The surface our binder covers is a broad one. It runs from a helical stretch carrying acidic and aromatic side chains, across tryptophan-bearing loops and a set of strands, to a loop rich in proline. It belongs to a DUF6193 family natural product biosynthesis protein from Streptomycetaceae.

Here is the target: MSDPLSQAWDFQLRAAADQDEYCRVPGRSWIPPILEDLVLAARNTPLSRYYPFTSHASLRFSTGPRWWLGDGEVLAHAIALVPEGHYLVHTQASPDRPPTVELETASAEEALARLAELASSSS

And here is our starting point, an 85-residue, four-helix minibinder: SRRKELRFAYLDRLQALLKKSLEQLRAAKSPEERAKVRKSFAKQVDEIADAAAEEAPDDPALVEQIYQRQRSPDLQPLGEILSAR

The predicted pose of the binder on its target:
């Protein structure tokens, strides 16, 4: 039995692949999908220590495997794929406030490095 | 397969709900109206998750995916993320 962290990453990779397939059908693609390649790239950064999940158009992370049951805290920082293939690194300090943009870039590597830096500074 | 077909059917439901909720948020004229839309959205996500658990008790990943995608404690509608640009 793989550990919960590996299970969360494996689940998110499969979910991203399913979402990519779902979004290939016209009418199902108005929300940009979280790409399987982005999840794979994130797993090769220091973000691999966190539990990944998808929230709307953002790839988000938590410190525990079941944050919706109170097991872990969700990081304020996230990455979204916006229309036209740009990555948006954003921070939402509280659910009552709009997010602030940390970085917009076409480079997944640059976006993930920025996100990993932000996550490390906040711990 | 049946599991994939069910997952896509529930994604259709979630996409329709999200689209309606974003339209309601755009039309809302006050913070109170926006809060009501967010509360209604969260309640309907719970109802969809309950329906999924009843329809496919042998596929716990379906319910987990619904919760992961739509019931974040830091819920952030797509329109707010995009407008922050």
């Amino acid at each position: 039995m793989s550990d919960p962290l590996s299970q969360a990453w494996d689940f998110q990779l499969r979910a991203a692949a399913d979402q990519d397939e779902y979004c290939r059908v016209p009418g199902r693609s108005w929300i940009p999908p979280i790409l399987e390649d982005l999840v794979l790239a994130a797993r090769n950064t220091p973000l691999s220590r966190y539990y990944p999940f998808t929230s709307h158009a953002s790839l988000r992370f938590s410190t525990g495997p079941r944050w919706w049951l109170g097991d872990g805290e969700v990081l304020a920082h996230a990455i979204a794929l916006v229309p036209e293939g740009h990555y948006l690194v954003h921070t939402q300090a509280s659910p009552d406030r709009p997010p602030t943009v940390e970085l917009e870039t076409a480079s997944a590597e640059e976006a993930l490095a920025r996100l990993a830096e932000l996550a490390s500074s906040s711990s | 397969s049946r599991r994939k077909e069910l997952r896509f059917a529930y994604l259709d439901r979630l996409q329709a709900l999200l689209k309606k909720s974003l339209e309601q948020l755009r039309a809302a004229k006050s913070p109170e109206e926006r809060a009501k839309v967010r509360k209604s959205f969260a309640k309907q996500v719970d109802e969809i998750a309950d329906a999924a658990a009843e329809e496919a008790p042998d596929d716990p990943a379906l319910v987990e995916q619904i919760y992961q995608r739509q019931r974040s404690p830091d819920l952030q509608p797509l329109g707010e993320i995009l407008s922050a640009r």

Every structure and binding effect we discuss, however believable, is a prediction and has not been measured. Each step mutates the best design so far, the incumbent, and is judged against it.

We begin with two mutations together, F41→Y in helix 2 and R69→Q in helix 3, and the pair is computed to be favorable. F41 only grazes the target's H56, whereas tyrosine packs against it and hydrogen-bonds to it. Position 69 gives up a hydrogen bond to target Q19, settling against S55 and H56 and bonding to the H56 backbone. Better polar pairing around this histidine may explain the gain, though we cannot divide the credit. Both mutations carry forward.

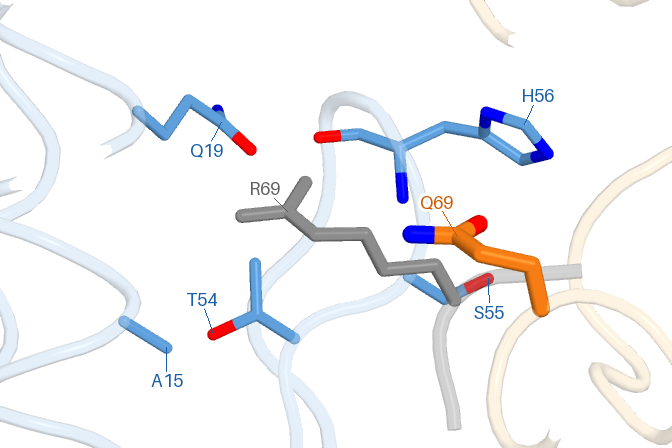
R69→Q with target Q19, S55 and H56; in the close-ups, the old side chain is gray, the new one orange and the target blue. Here and below, any dashes link polar atoms that lie close in one sampled model; the text follows the consensus of the predictions, so the two can differ.

Next comes R85→E, at the binder's C-terminus, and it gives a predicted loss. Arginine rests on target V82 and forms salt bridges with E84 and E104; glutamate finds no lasting partner. Reversing the charge beside these acids probably turns attraction into repulsion, so we keep R85.

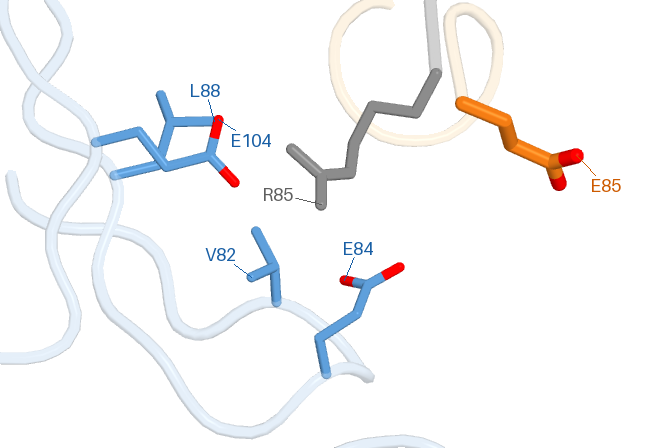
R85→E with target V82, E84 and E104.

In helix 1, F8→Y is computed to be about neutral. Either ring lies against target Y22 and R28, with tyrosine trading E21 for V25. The added hydroxyl appears to offer little, and the incumbent stands.

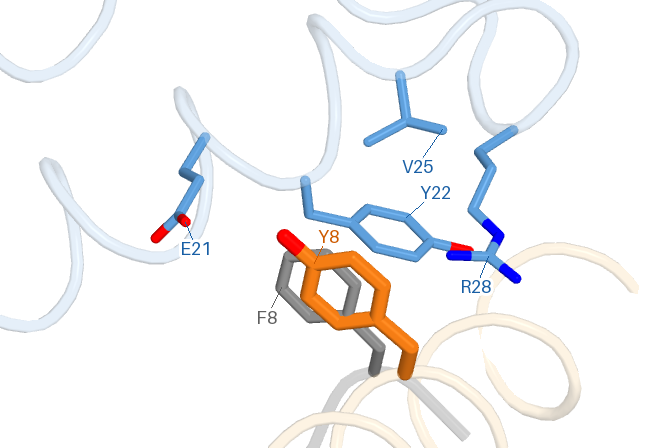
F8→Y with target E21, Y22, V25 and R28.

R71→W, in the loop between helices 3 and 4, underperforms in silico. Arginine packs against target W67 and W68, but tryptophan merely brushes S55, H56 and W67. The whole binder shifts, and its Y41 loses the hydrogen bond to target H56. Perhaps the bulky indole cannot seat itself here. We set it aside.

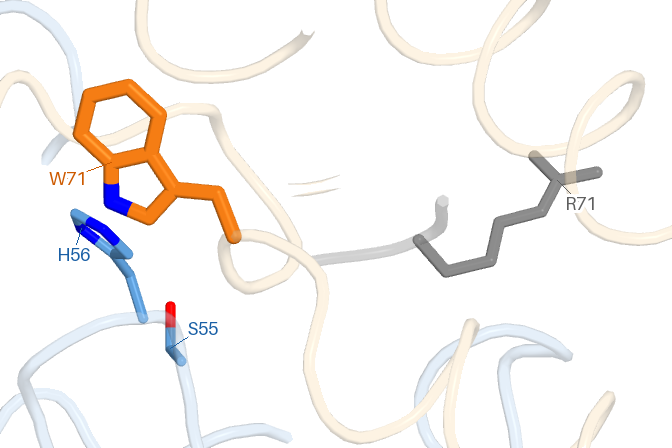
R71→W with target S55 and H56, the old binder laid onto the new pose.

Back in helix 1, K4→A is expected to hurt badly. Lysine lies along target E21 and forms a salt bridge with it, which a methyl group cannot do. That pairing may anchor this end of the binder, but the variant's placement is too uncertain for us to read its contacts. K4 stays.

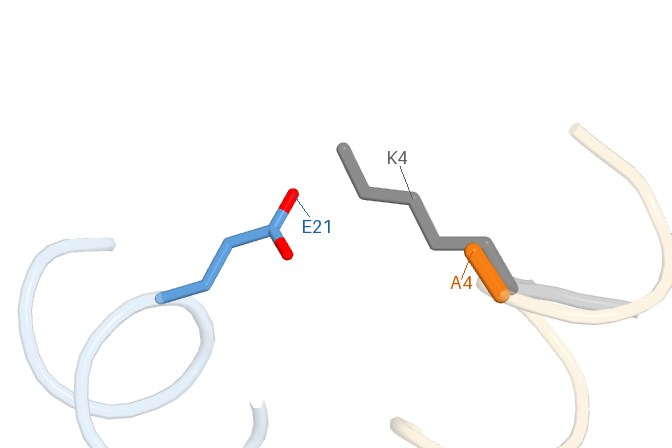
K4→A with target E21, the variant laid onto the earlier design's pose.

With Y67→K, in helix 3, we get a predicted gain. Neither side chain touches the target consistently in this comparison, so the contacts offer no explanation. The lysine joins the incumbent.

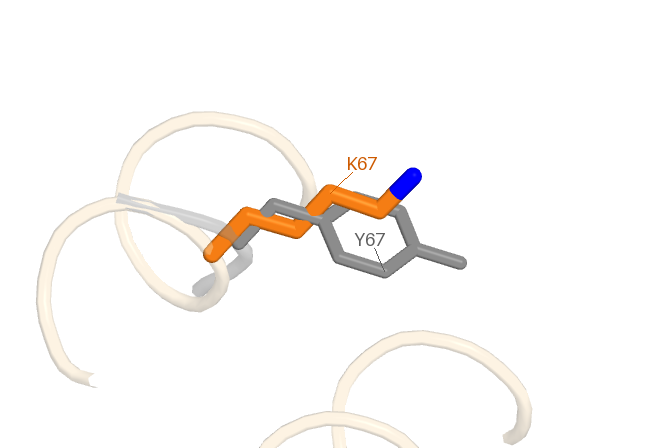
Y67→K, with no target residue near enough to draw.

Near the start of helix 4, P73→G is computed to be unfavorable. Proline packs on target R60, while glycine makes a backbone hydrogen bond to Q92 instead. Elsewhere, the binder's Q15 and Q68 lose hydrogen bonds to target S29 and Q12. Swapping a rigid residue for a flexible one may loosen this turn, and we keep the proline.

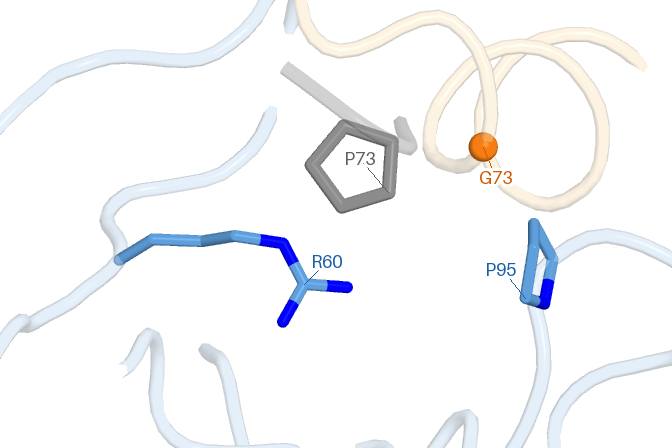
P73→G with target R60 and P95.

One turn further along, P77→A makes little difference in silico. Proline touches target Q92 and P99, and alanine retains only P99, suggesting that the Q92 contact is dispensable. The incumbent is unchanged.

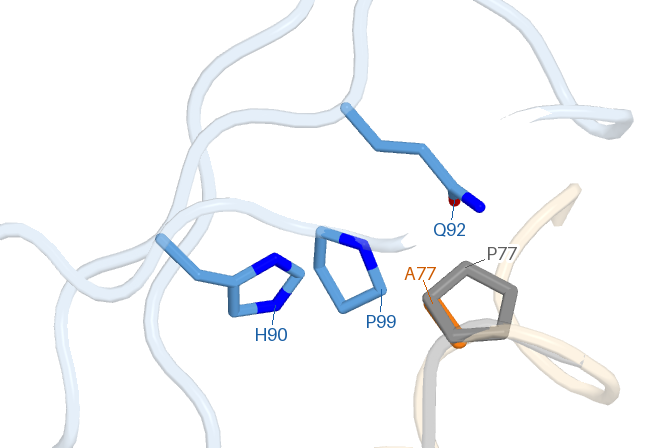
P77→A with target H90, Q92 and P99.

We return to the loop with R71→Y, which outperforms the incumbent in silico. Where arginine lies on target W67 and W68, tyrosine nestles among F53, R60, W67 and V74. Elsewhere, the binder's Q15 gains hydrogen bonds to target Y22 and the R28 backbone, and its R34 packs on D96. Since tryptophan fared worse, aromatic character alone is not enough; the smaller ring seems to have the shape this site accepts. Y71 carries forward.

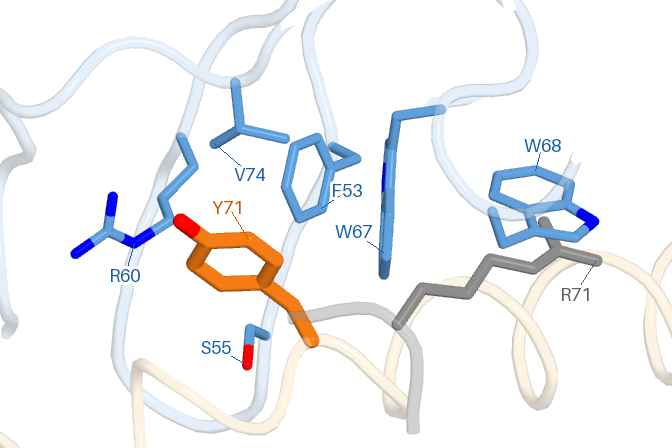
R71→Y with target F53, R60, W67, W68 and V74.

In helix 4, P77→L is expected to hurt. Proline now contacts target H90, Q92 and P99, and leucine keeps all but Q92. Alanine also lost that contact, at no clear cost, so leucine's bulk is the likelier problem. It may nudge the binder, whose distant Q15 loses its newly gained hydrogen bonds. P77 remains.

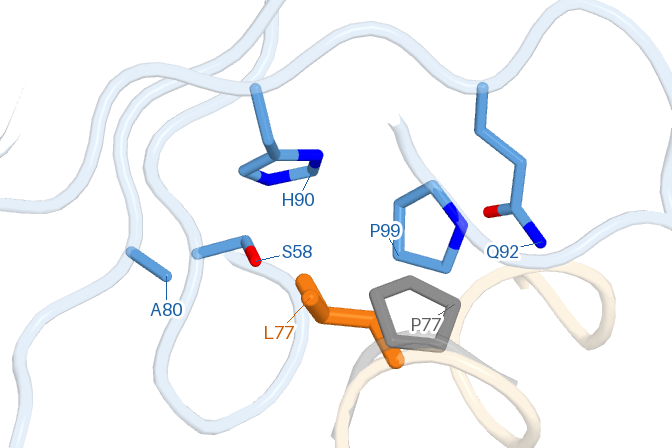
P77→L with target H90, Q92 and P99.

At the end of helix 3, Q70→M brings a large predicted loss. Glutamine packs against target W67 and W68, while methionine hardly reaches W67, and the binder's R34 comes away from target D96. A greasier side chain might seem a natural partner for tryptophans, but the polar amide apparently fits better. We keep Q70.

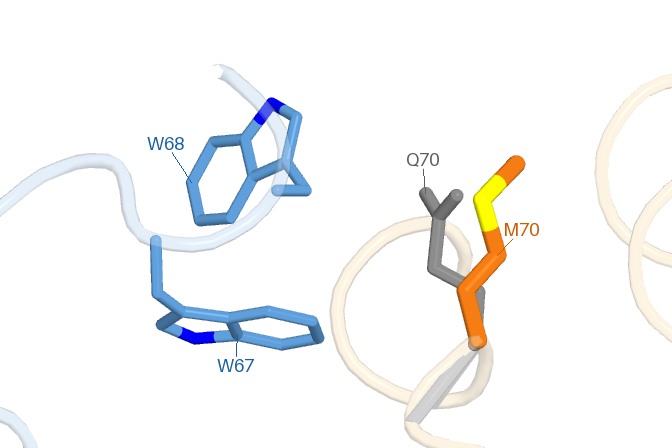
Q70→M with target W67 and W68.

S72→D, at the head of helix 4, is computed to be strongly unfavorable. Neither residue has a stable target contact, yet the binder's R34 loses its salt bridge to target D96 and its R38 leaves P95. The added charge may disturb how the binder sits, though the local contacts do not show how. Serine stays.

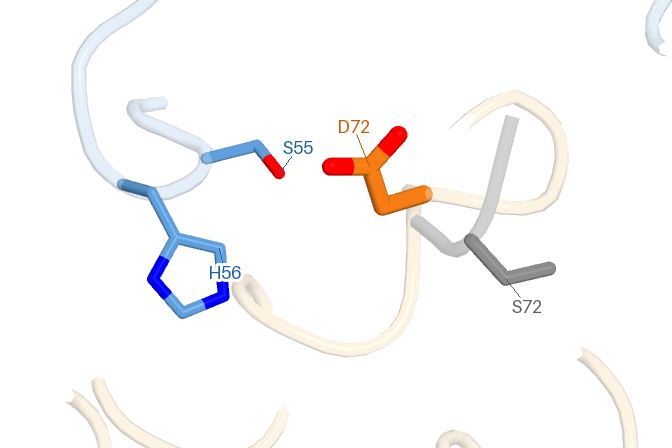
S72→D with target S55 and H56.

Now we combine Q76→E and P77→L in helix 4, and the pair underperforms in silico. Position 76 only skims the target around Q92, P95 and R97 in either form, and leucine again keeps H90 and P99 but loses Q92. P77→L was unfavorable alone, so we can say only that the glutamate does not rescue it. Neither is adopted.

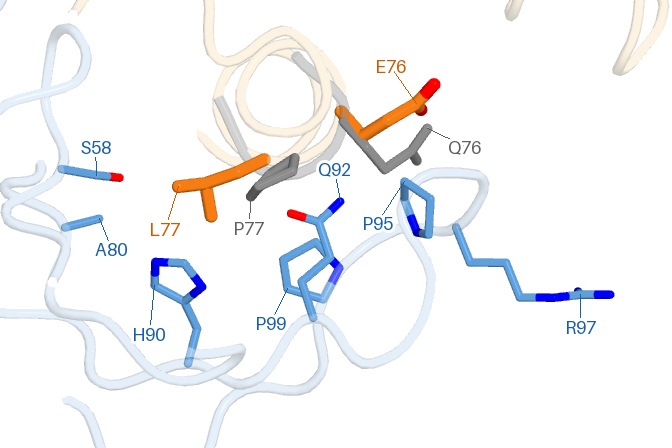
Q76→E and P77→L with target H90, Q92, P95, R97 and P99.

Further down that helix, E80→K is expected to hurt considerably. Glutamate packs on target P98 and P99, and lysine keeps only P99. The binder's Q70 also loses its hold on target W67 and W68. Position 80 has no salt bridge with the target to lose, so the charge reversal may act indirectly, by altering the binder's seating. E80 is retained.

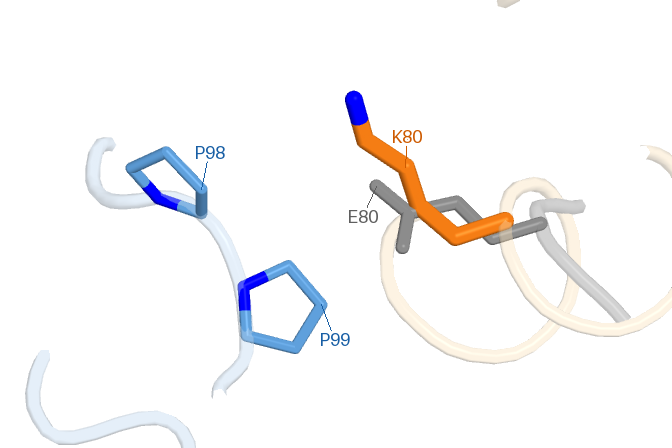
E80→K with target P98 and P99.

For S72→A, at the head of helix 4, the predicted outcome is essentially unchanged. Like serine, alanine makes no persistent target contact. The hydroxyl therefore seems unnecessary, which points to charge or size as aspartate's problem. The incumbent holds.

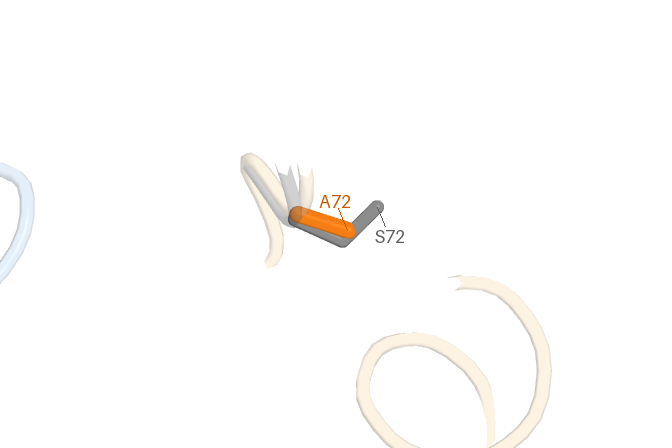
S72→A, with no target residue near enough to draw.

In helix 3, Q70→W gives a steep predicted loss. Glutamine's packing against target W67 and W68 disappears, and tryptophan establishes nothing steady in its place. As with methionine, the binder's R34 also leaves target D96. Both hydrophobic replacements suggest that this spot depends on glutamine's particular shape and polarity, so Q70 stays.

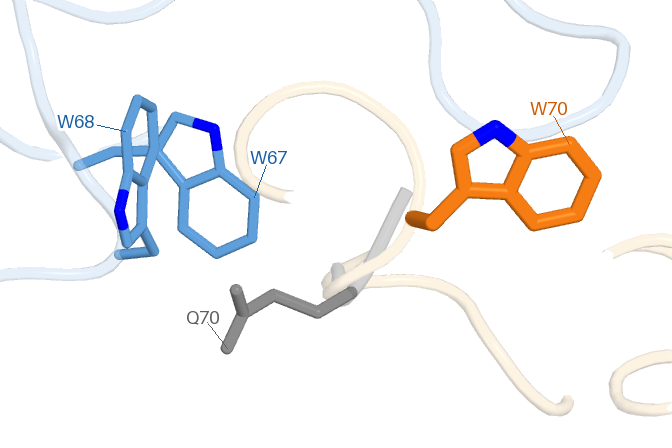
Q70→W with target W67 and W68.

That leaves our best design, which carries F41→Y, Y67→K, R69→Q and R71→Y. It far outperforms the starting design in silico, and its interface is predicted with confidence.

Its sequence is: SRRKELRFAYLDRLQALLKKSLEQLRAAKSPEERAKVRKSYAKQVDEIADAAAEEAPDDPALVEQIKQQQYSPDLQPLGEILSAR

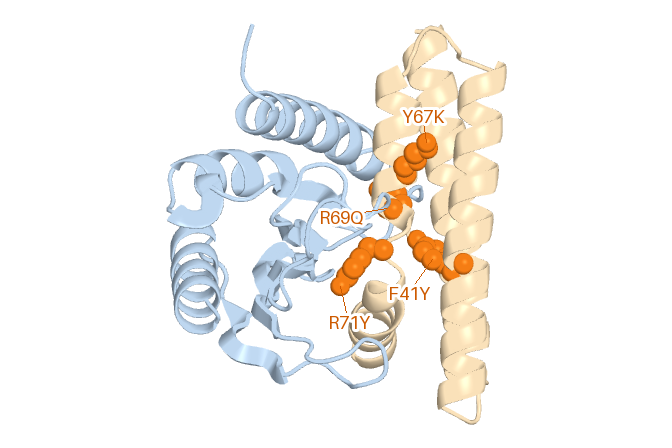
The final complex, with the target pale blue, the binder pale orange and the side chains that differ from the start as orange spheres.

So what does this target want? The predictions favor positive side chains facing its acids: binder K4 against target E21, and binder R85 against target E84 and E104. The modelled interface also pairs binder R7 with target D18, and binder R34 and R38 with target D96, though we have not mutated those. Around target Y22, binder position 8 accepts phenylalanine or tyrosine, with the binder's D12 and Q15 supplying hydrogen bonds.

In the middle, the predictions favor binder Y41 and Q69, tested only together, as hydrogen-bonding partners for target H56. They favor glutamine at binder position 70 against the target's W67 and W68, and tyrosine at binder position 71 among the target's F53, R60, W67 and V74. Lysine is preferred to tyrosine at binder position 67; it touches target W68 in the final model, but the reason for its benefit remains unclear.

Along the binder's helix 4, they favor a small, uncharged residue at 72, proline at 73, proline or alanine at 77, and glutamate at 80 beside the target's P98 and P99. The things to avoid in the binder are removing the charge at 4, reversing it at 80 or 85, aspartate at 72, glycine at 73, and hydrophobic bulk that fits poorly: methionine or tryptophan at 70, tryptophan at 71 and leucine at 77.